The target is a DUF1476 domain-containing protein.

Target sequence: MAGRAIDGRCPDVSGACGAVLSEMTTFDDREKAFEAKFVLDQEQEFKAIARRNRMLGLWAAEKMGLSSESADQYAAAVVRADFEQPGDEDVFRKVAGDFKASGLSVSEGEIRSKIDELASIAREGIRAGE

Starting minibinder: QLLTIEDVKAIFRKYMYQYLEIEIDIEENGGSPEKYKEAEEIYEEAKEKFLEYYRIAKAQEKNQ

Modelled complex:
């Protein structure tokens, strides 16, 4: 990485960029490729969940009539709500509780449906390389 | 005692939450060379630990 340029080009290996690893058939190379893909899949899943939670927070902030600055802060709080336990329940409870505190009558079904909708959108965006 | 794949994913997620806190701070308060360096270090450590623990969990499965 020499700290020079990160421009999306292949690494500075003489003649190796774009060349097929001519021995991708070795066990060590295949195992490393599998591990790299597994790590990437977990990274993408994590990023998709974080993006979903941010979008959920922005949606909820709009329902509550928050200013754009307050909406950004709220969205960050929703992202953080997922830090404590795996799954959707912590973010669901935070949004449902905040709606109730704001006097809004948004059903649990609508909130869960939005979570599922935004999960699909976030996953698509991460897969597209965003 | 035994490390499961789910345990490995949970460990990775905890590291990635630290990374997310810095990203949120950058978005809200602006970046700096120190913040970018810290985020990169946590991100790289998360990947290193994930692979290390993943390999341990896989070796344990072969001994089952």
């Amino acid at each position: 990485m020499a700290g020079r340029a990160i421009d999306g080009r292949c690494p500075d290996v003489s003649g190796a960029c774009g060349a097929v690893l001519s021995e991708m058939t070795t066990f060590d190379d295949r195992e490393k490729a599998f591990e790299a893909k597994f790590v990437l899949d977990q990274e993408q899943e994590f990023k998709a969940i974080a993006r979903r939670n941010r979008m959920l927070g922005l949606w909820a902030a709009e329902k509550m009539g928050l200013s754009s600055e307050s909406a950004d802060q709220y969205a960050a709080a929703v992202v953080r709500a997922d830090f404590e336990q795996p799954g959707d329940e912590d973010v669901f409870r935070k949004v449902a509780g905040d709606f109730k505190a704001s006097g809004l009558s948004v059903s649990e079904g609508e909130i869960r449906s939005k979570i599922d909708e935004l999960a699909s959108i976030a996953r698509e965006g991460i897969r597209a390389g965003e | 005692q035994l490390l499961t794949i789910e345990d490995v994913k949970a460990i990775f997620r905890k590291y990635m939450y630290q990374y997310l806190e810095i990203e949120i701070d950058i978005e809200e308060n602006g970046g700096s060379p120190e913040k970018y360096k810290e985020a990169e270090e946590i991100y790289e450590e998360a990947k290193e630990k994930f692979l290390e623990y993943y390999r341990i969990a896989k070796a344990q499965e072969k001994n089952q």

All structures and outcomes here are computed, so each verdict comes from a prediction and none from an experiment.

## Step 1: R13F

Q: True or false: compared with the starting design, R13F in the binder's first helix changes predicted binding very little.

A: False; predicted binding improves. R13 rests against the target's P86, whereas F13 lies against E45, F46 and I49. The last two are hydrophobic and probably suit an aromatic ring better than a charged arginine. Nearby, the binder's L20 trades the target's A50 for V79. This variant becomes the template, the best design so far and the basis for the next replacement.

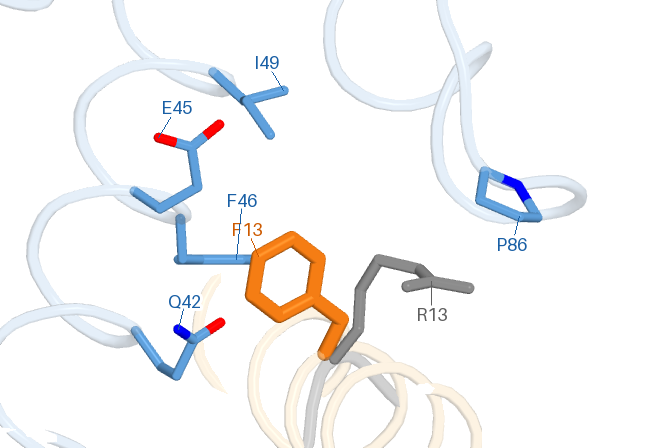
R13F, with the old side chain in gray, the new one in orange and target residues Q42, E45, F46, I49 and P86 in blue. Throughout, dashed lines are the polar contacts of just the one model drawn; the description keeps to bonds found in a majority of the models.

## Step 2: L51A

Q: Claim: the variant with L51A, in the second helix, and the template are predicted to bind about equally. True or false?

A: False; the variant is predicted to bind far worse. L51 reaches the target's E35 and V39, while alanine only grazes E35. The shorter side chain probably leaves a gap in the packing. The salt bridge from the binder's E27 to the target's R54 also disappears. The template keeps L51.

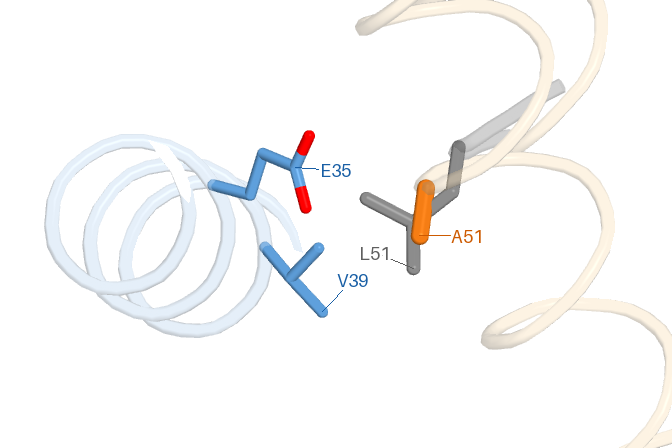
L51A beside the target's E35 and V39.

## Step 3: K9F

Q: Does K9F, in the first helix, make this a better binder in the model?

A: No, a far worse one. K9 lies along the target's F38 and Q42. With phenylalanine, the model cannot place the binder reliably, so there are no new contacts to interpret. A rigid ring may fit poorly where a flexible chain with a charged tip lies comfortably. K9 stays.

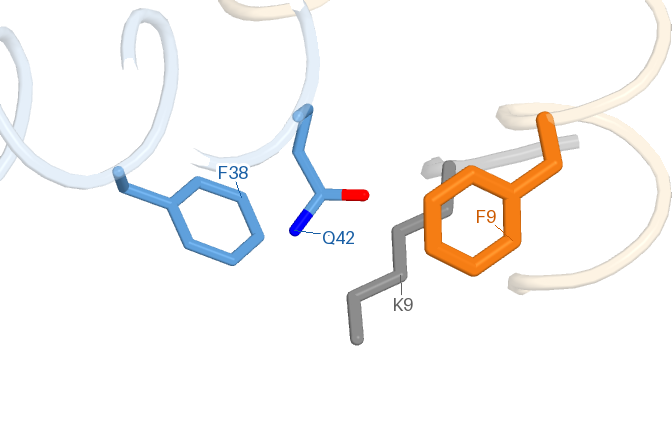
K9F with the target's F38 and Q42.

## Step 4: F50Y

Q: True or false: compared with the template, F50Y in the second helix has little effect on predicted binding.

A: False; predicted binding deteriorates sharply. Both rings meet the target's F38, V39 and Q42, so the contacts alone do not explain the loss. Tyrosine's added hydroxyl may crowd the site or be costly to bury on this largely nonpolar patch. The replacement is dropped.

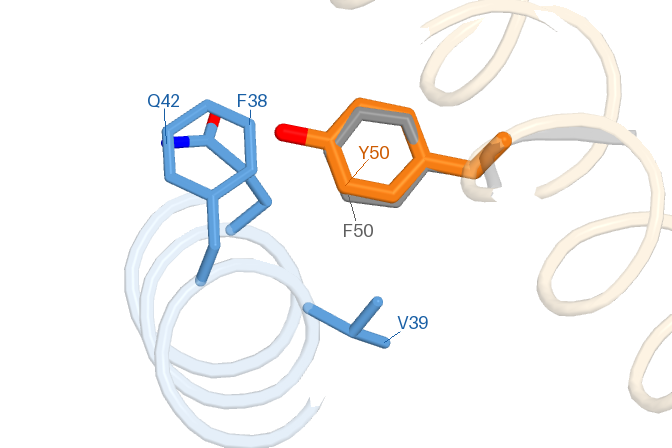
F50Y at the target's F38, V39 and Q42, with the old binder superimposed on the new pose.

## Step 5: Y19W

Q: Claim: Y19W, in the first helix, leaves computed binding about equal to the template's. True or false?

A: False; the variant is computed to bind better. Y19 has no consistent contact with the target, but W19 reaches its F46. The larger ring system probably extends the hydrophobic cover that the binder's F13, M16, Y17 and L20 already give that residue. W19 joins F13 in the template.

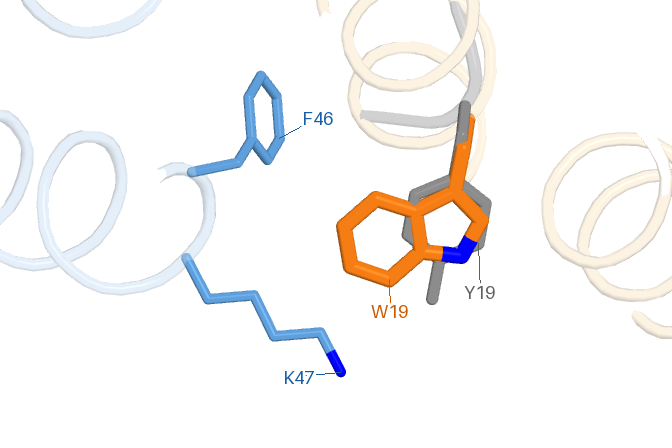
Y19W near the target's F46 and K47.

## Step 6: I5V

Q: Is I5V, early in the first helix, expected to make a better binder?

A: No, it is predicted to be no different. Valine is one carbon smaller than isoleucine and still touches the target's F38, which suggests that either branched hydrophobic side chain is enough here. The template retains I5.

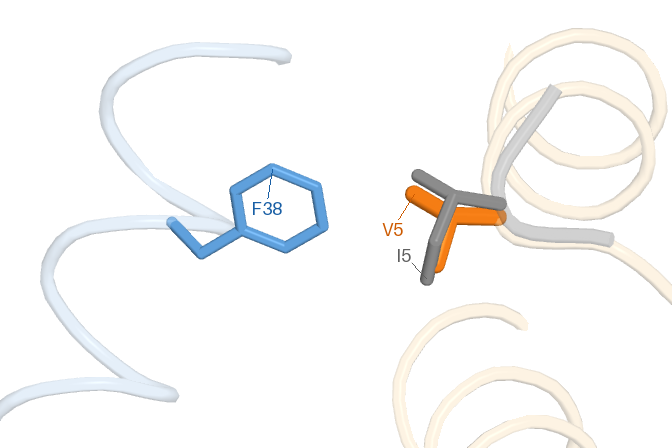
I5V next to the target's F38.

## Step 7: K47H

Q: True or false: relative to the template, K47H in the binder's second helix hardly changes modelled binding.

A: True. The binder's K47 leans on the target's V39 and forms a salt bridge with its E43. Histidine keeps the V39 contact and offers E43 a hydrogen bond, apparently an adequate substitute for the charge pair. With nothing gained, K47 stays.

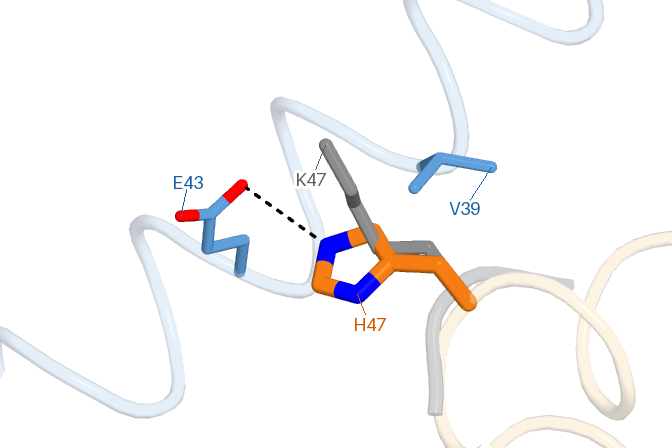
The binder's K47H with the target's V39 and E43.

## Step 8: R55H

Q: Claim: the variant with R55H, in the second helix, is predicted to bind about as well as the template. True or false?

A: True, about equally. R55 forms a salt bridge with the target's E35 but also sits near its positively charged K32. Histidine rests against E35 and hydrogen bonds to it, while the binder's L51 loses touch with that residue. Giving up both an attraction and a repulsion may roughly balance out. The template is unchanged.

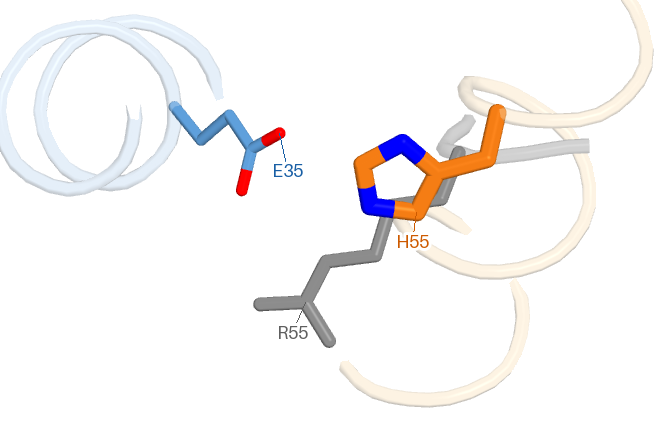
R55H beside the target's E35.

## Step 9: Y17K

Q: Does Y17K, in the first helix, give a binder with better predicted affinity?

A: No, worse. Y17 fits against the target's F46, D82 and F83 and hydrogen bonds to D82. Lysine still touches both phenylalanines and finds a hydrogen bond to the backbone of F83, but it loses D82. A thin, charged chain probably fills this aromatic site less well than a ring. Y17 is kept.

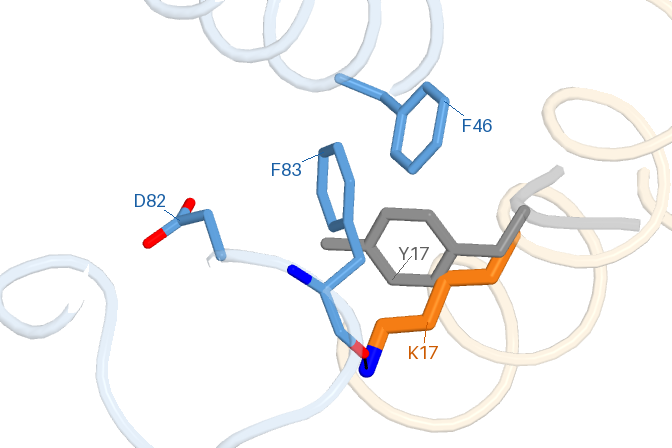
Y17K among the target's F46, D82 and F83.

## Step 10: F12E

Q: True or false: compared with the template, F12E in the first helix changes predicted binding very little.

A: False; predicted binding deteriorates greatly. F12 lies over the target's Q42 and E43, and the glutamate variant yields no trustworthy arrangement of the complex. The likely costs are losing a broad nonpolar face and bringing a negative charge close to E43. The template keeps F12.

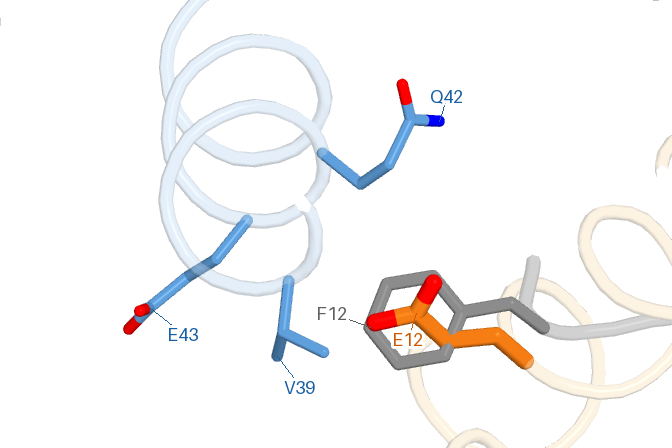
F12E with the target's V39, Q42 and E43.

## Step 11: F50L

Q: Claim: in the model, the variant with F50L in the second helix and the template bind about equally. True or false?

A: False; the variant is modelled as binding better. Leucine meets the same target residues as phenylalanine, F38, V39 and Q42, so the contacts do not reveal why. Taken with the result for tyrosine, this suggests a snug site where a smaller, nonaromatic hydrophobic group settles more easily. L50 is carried forward.

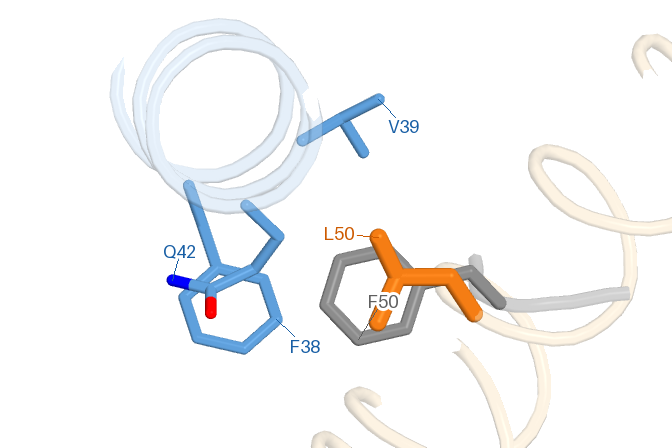
F50L against the target's F38, V39 and Q42.

## Step 12: M16F

Q: Is M16F, in the first helix, predicted to make this a better binder?

A: No, a much worse one. M16 touches the target's F46, and phenylalanine touches both F46 and E43, so an added contact is no guarantee of improvement. Methionine can bend to fit among its neighbors, whereas a stiff ring may crowd them or sit unfavorably beside the charge of E43. M16 remains.

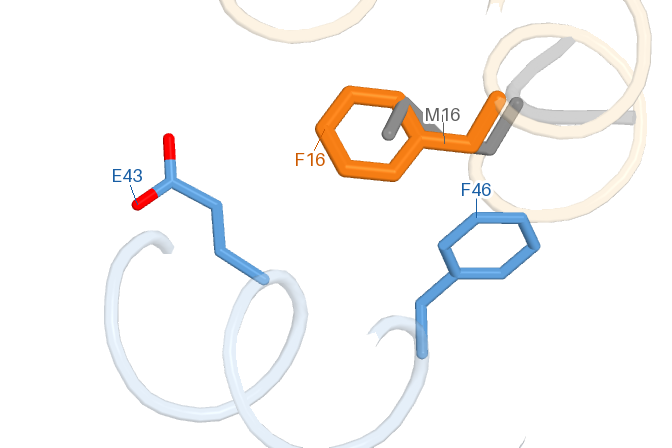
M16F near the target's E43 and F46.

## Step 13: Y54L

Q: True or false: Y54L, in the second helix, makes little difference to the template's computed binding.

A: True. Y54 spans the target's E35 and F38, while leucine keeps only F38. Among other shifts, the binder's L51 regains contact with the target's V39. Hydrophobic contact with F38 may be most of what this position supplies. The template retains Y54.

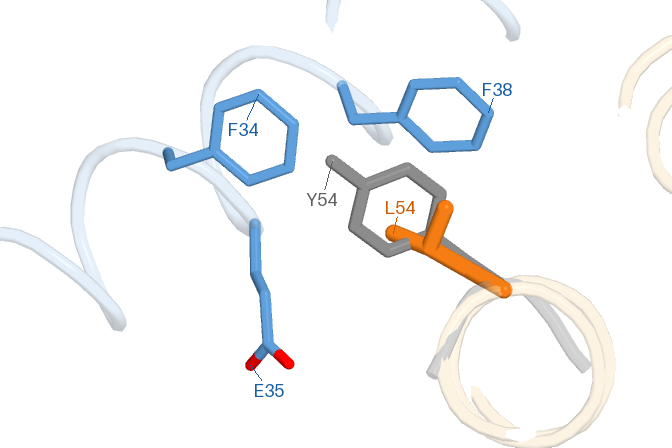
Y54L with the target's F34, E35 and F38.

## Step 14: I24L

Q: Claim: the variant with I24L, in the first helix, and the template have about the same predicted affinity. True or false?

A: False; the variant's predicted affinity is better. Both isomers lie against the target's R80, so the contacts leave the gain unexplained. Leucine branches farther from the backbone and generally favors helices more, which may improve the fit or steady the binder. L24 enters the template.

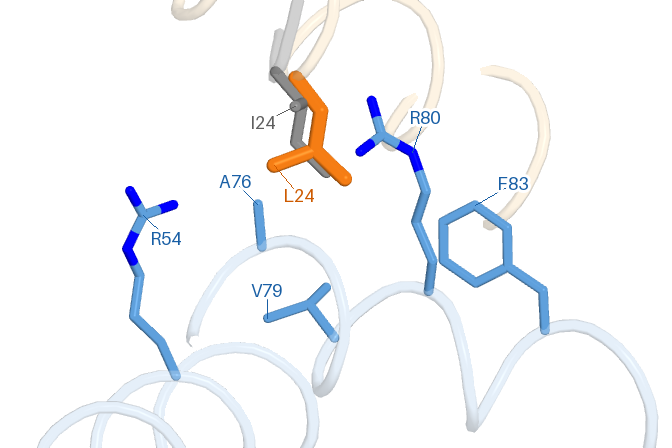
I24L near the target's R54, A76, V79, R80 and F83.

## Step 15: R55L

Q: Does R55L, in the second helix, improve this binder in the prediction?

A: No, it comes out no different. Leucine still rests on the target's E35 but cannot form arginine's salt bridge. Elsewhere, the binder's K47 pairs with the target's E43, and its Y54 loses contact with E35. Since histidine is also tolerated, the charge at position 55 appears dispensable. R55 stays.

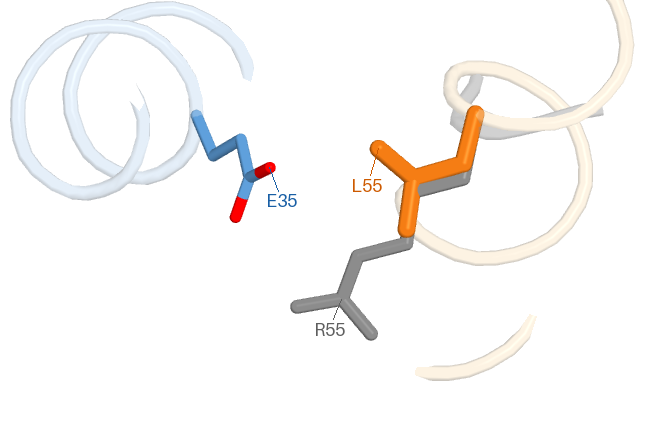
R55L next to the target's E35.

## Step 16: L50M

Q: True or false: compared with the template, L50M in the second helix barely alters predicted binding.

A: True. Methionine covers the target's F38, V39 and Q42 just as leucine does. Salt bridges appear from the binder's K9 and K47 to the target's E45 and E43, respectively, with no net benefit. The result fits a site that prefers a medium-sized, nonaromatic hydrophobic side chain. L50 is retained.

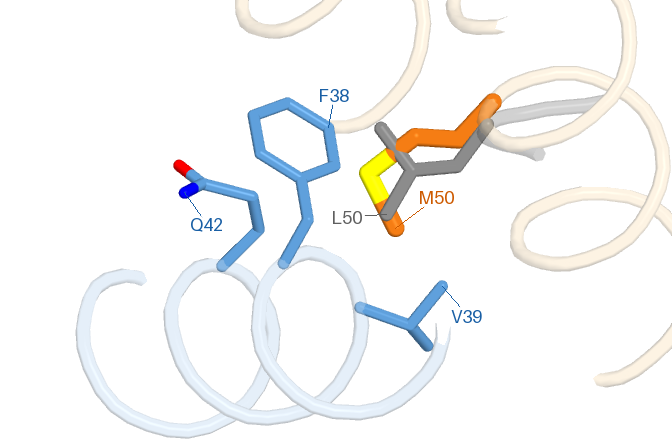
L50M at the target's F38, V39 and Q42.

## The resulting design

The best design carries R13F, Y19W, I24L and F50L. It is predicted to bind far better than the starting design, and its interface is modelled with confidence.

Final sequence: QLLTIEDVKAIFFKYMYQWLEIELDIEENGGSPEKYKEAEEIYEEAKEKLLEYYRIAKAQEKNQ

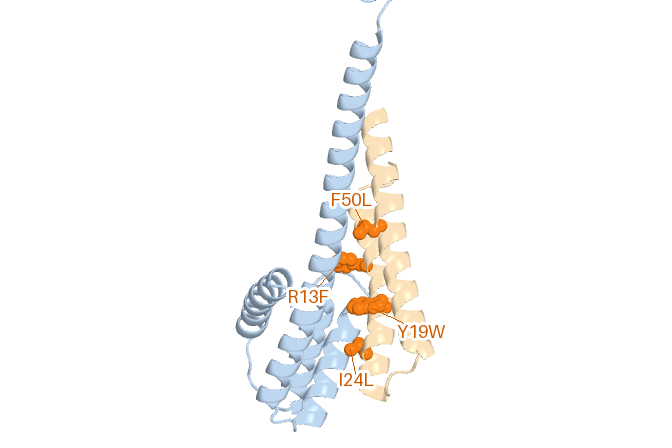
The whole final complex, with the target in pale blue, the binder in pale orange and the side chains that differ from the start as orange spheres.

## What this target wants

The predictions favor hydrophobic cover around the target's F46, supplied by the binder's first helix: phenylalanine at 13, flexible methionine at 16, tyrosine at 17, tryptophan at 19 and leucine at 20. Along the same helix, they favor keeping K9 and F12 against the target's Q42, and leucine over isoleucine at 24 beside its R80. The binder's E21 and E28 also pair with R80, and its E27 with the target's R54, though these glutamates are not tested individually.

On the second helix, the predictions favor leucine or methionine at 50, facing the target's F38, V39 and Q42, and the reach of leucine at 51. Binder positions 5, 47, 54 and 55 accept the alternatives tried, even when a salt bridge is given up.

The choices to avoid, by these predictions, are phenylalanine at binder positions 9 and 16, aromatic rings at 50 (especially tyrosine), alanine at 51, and the charged replacements F12E and Y17K.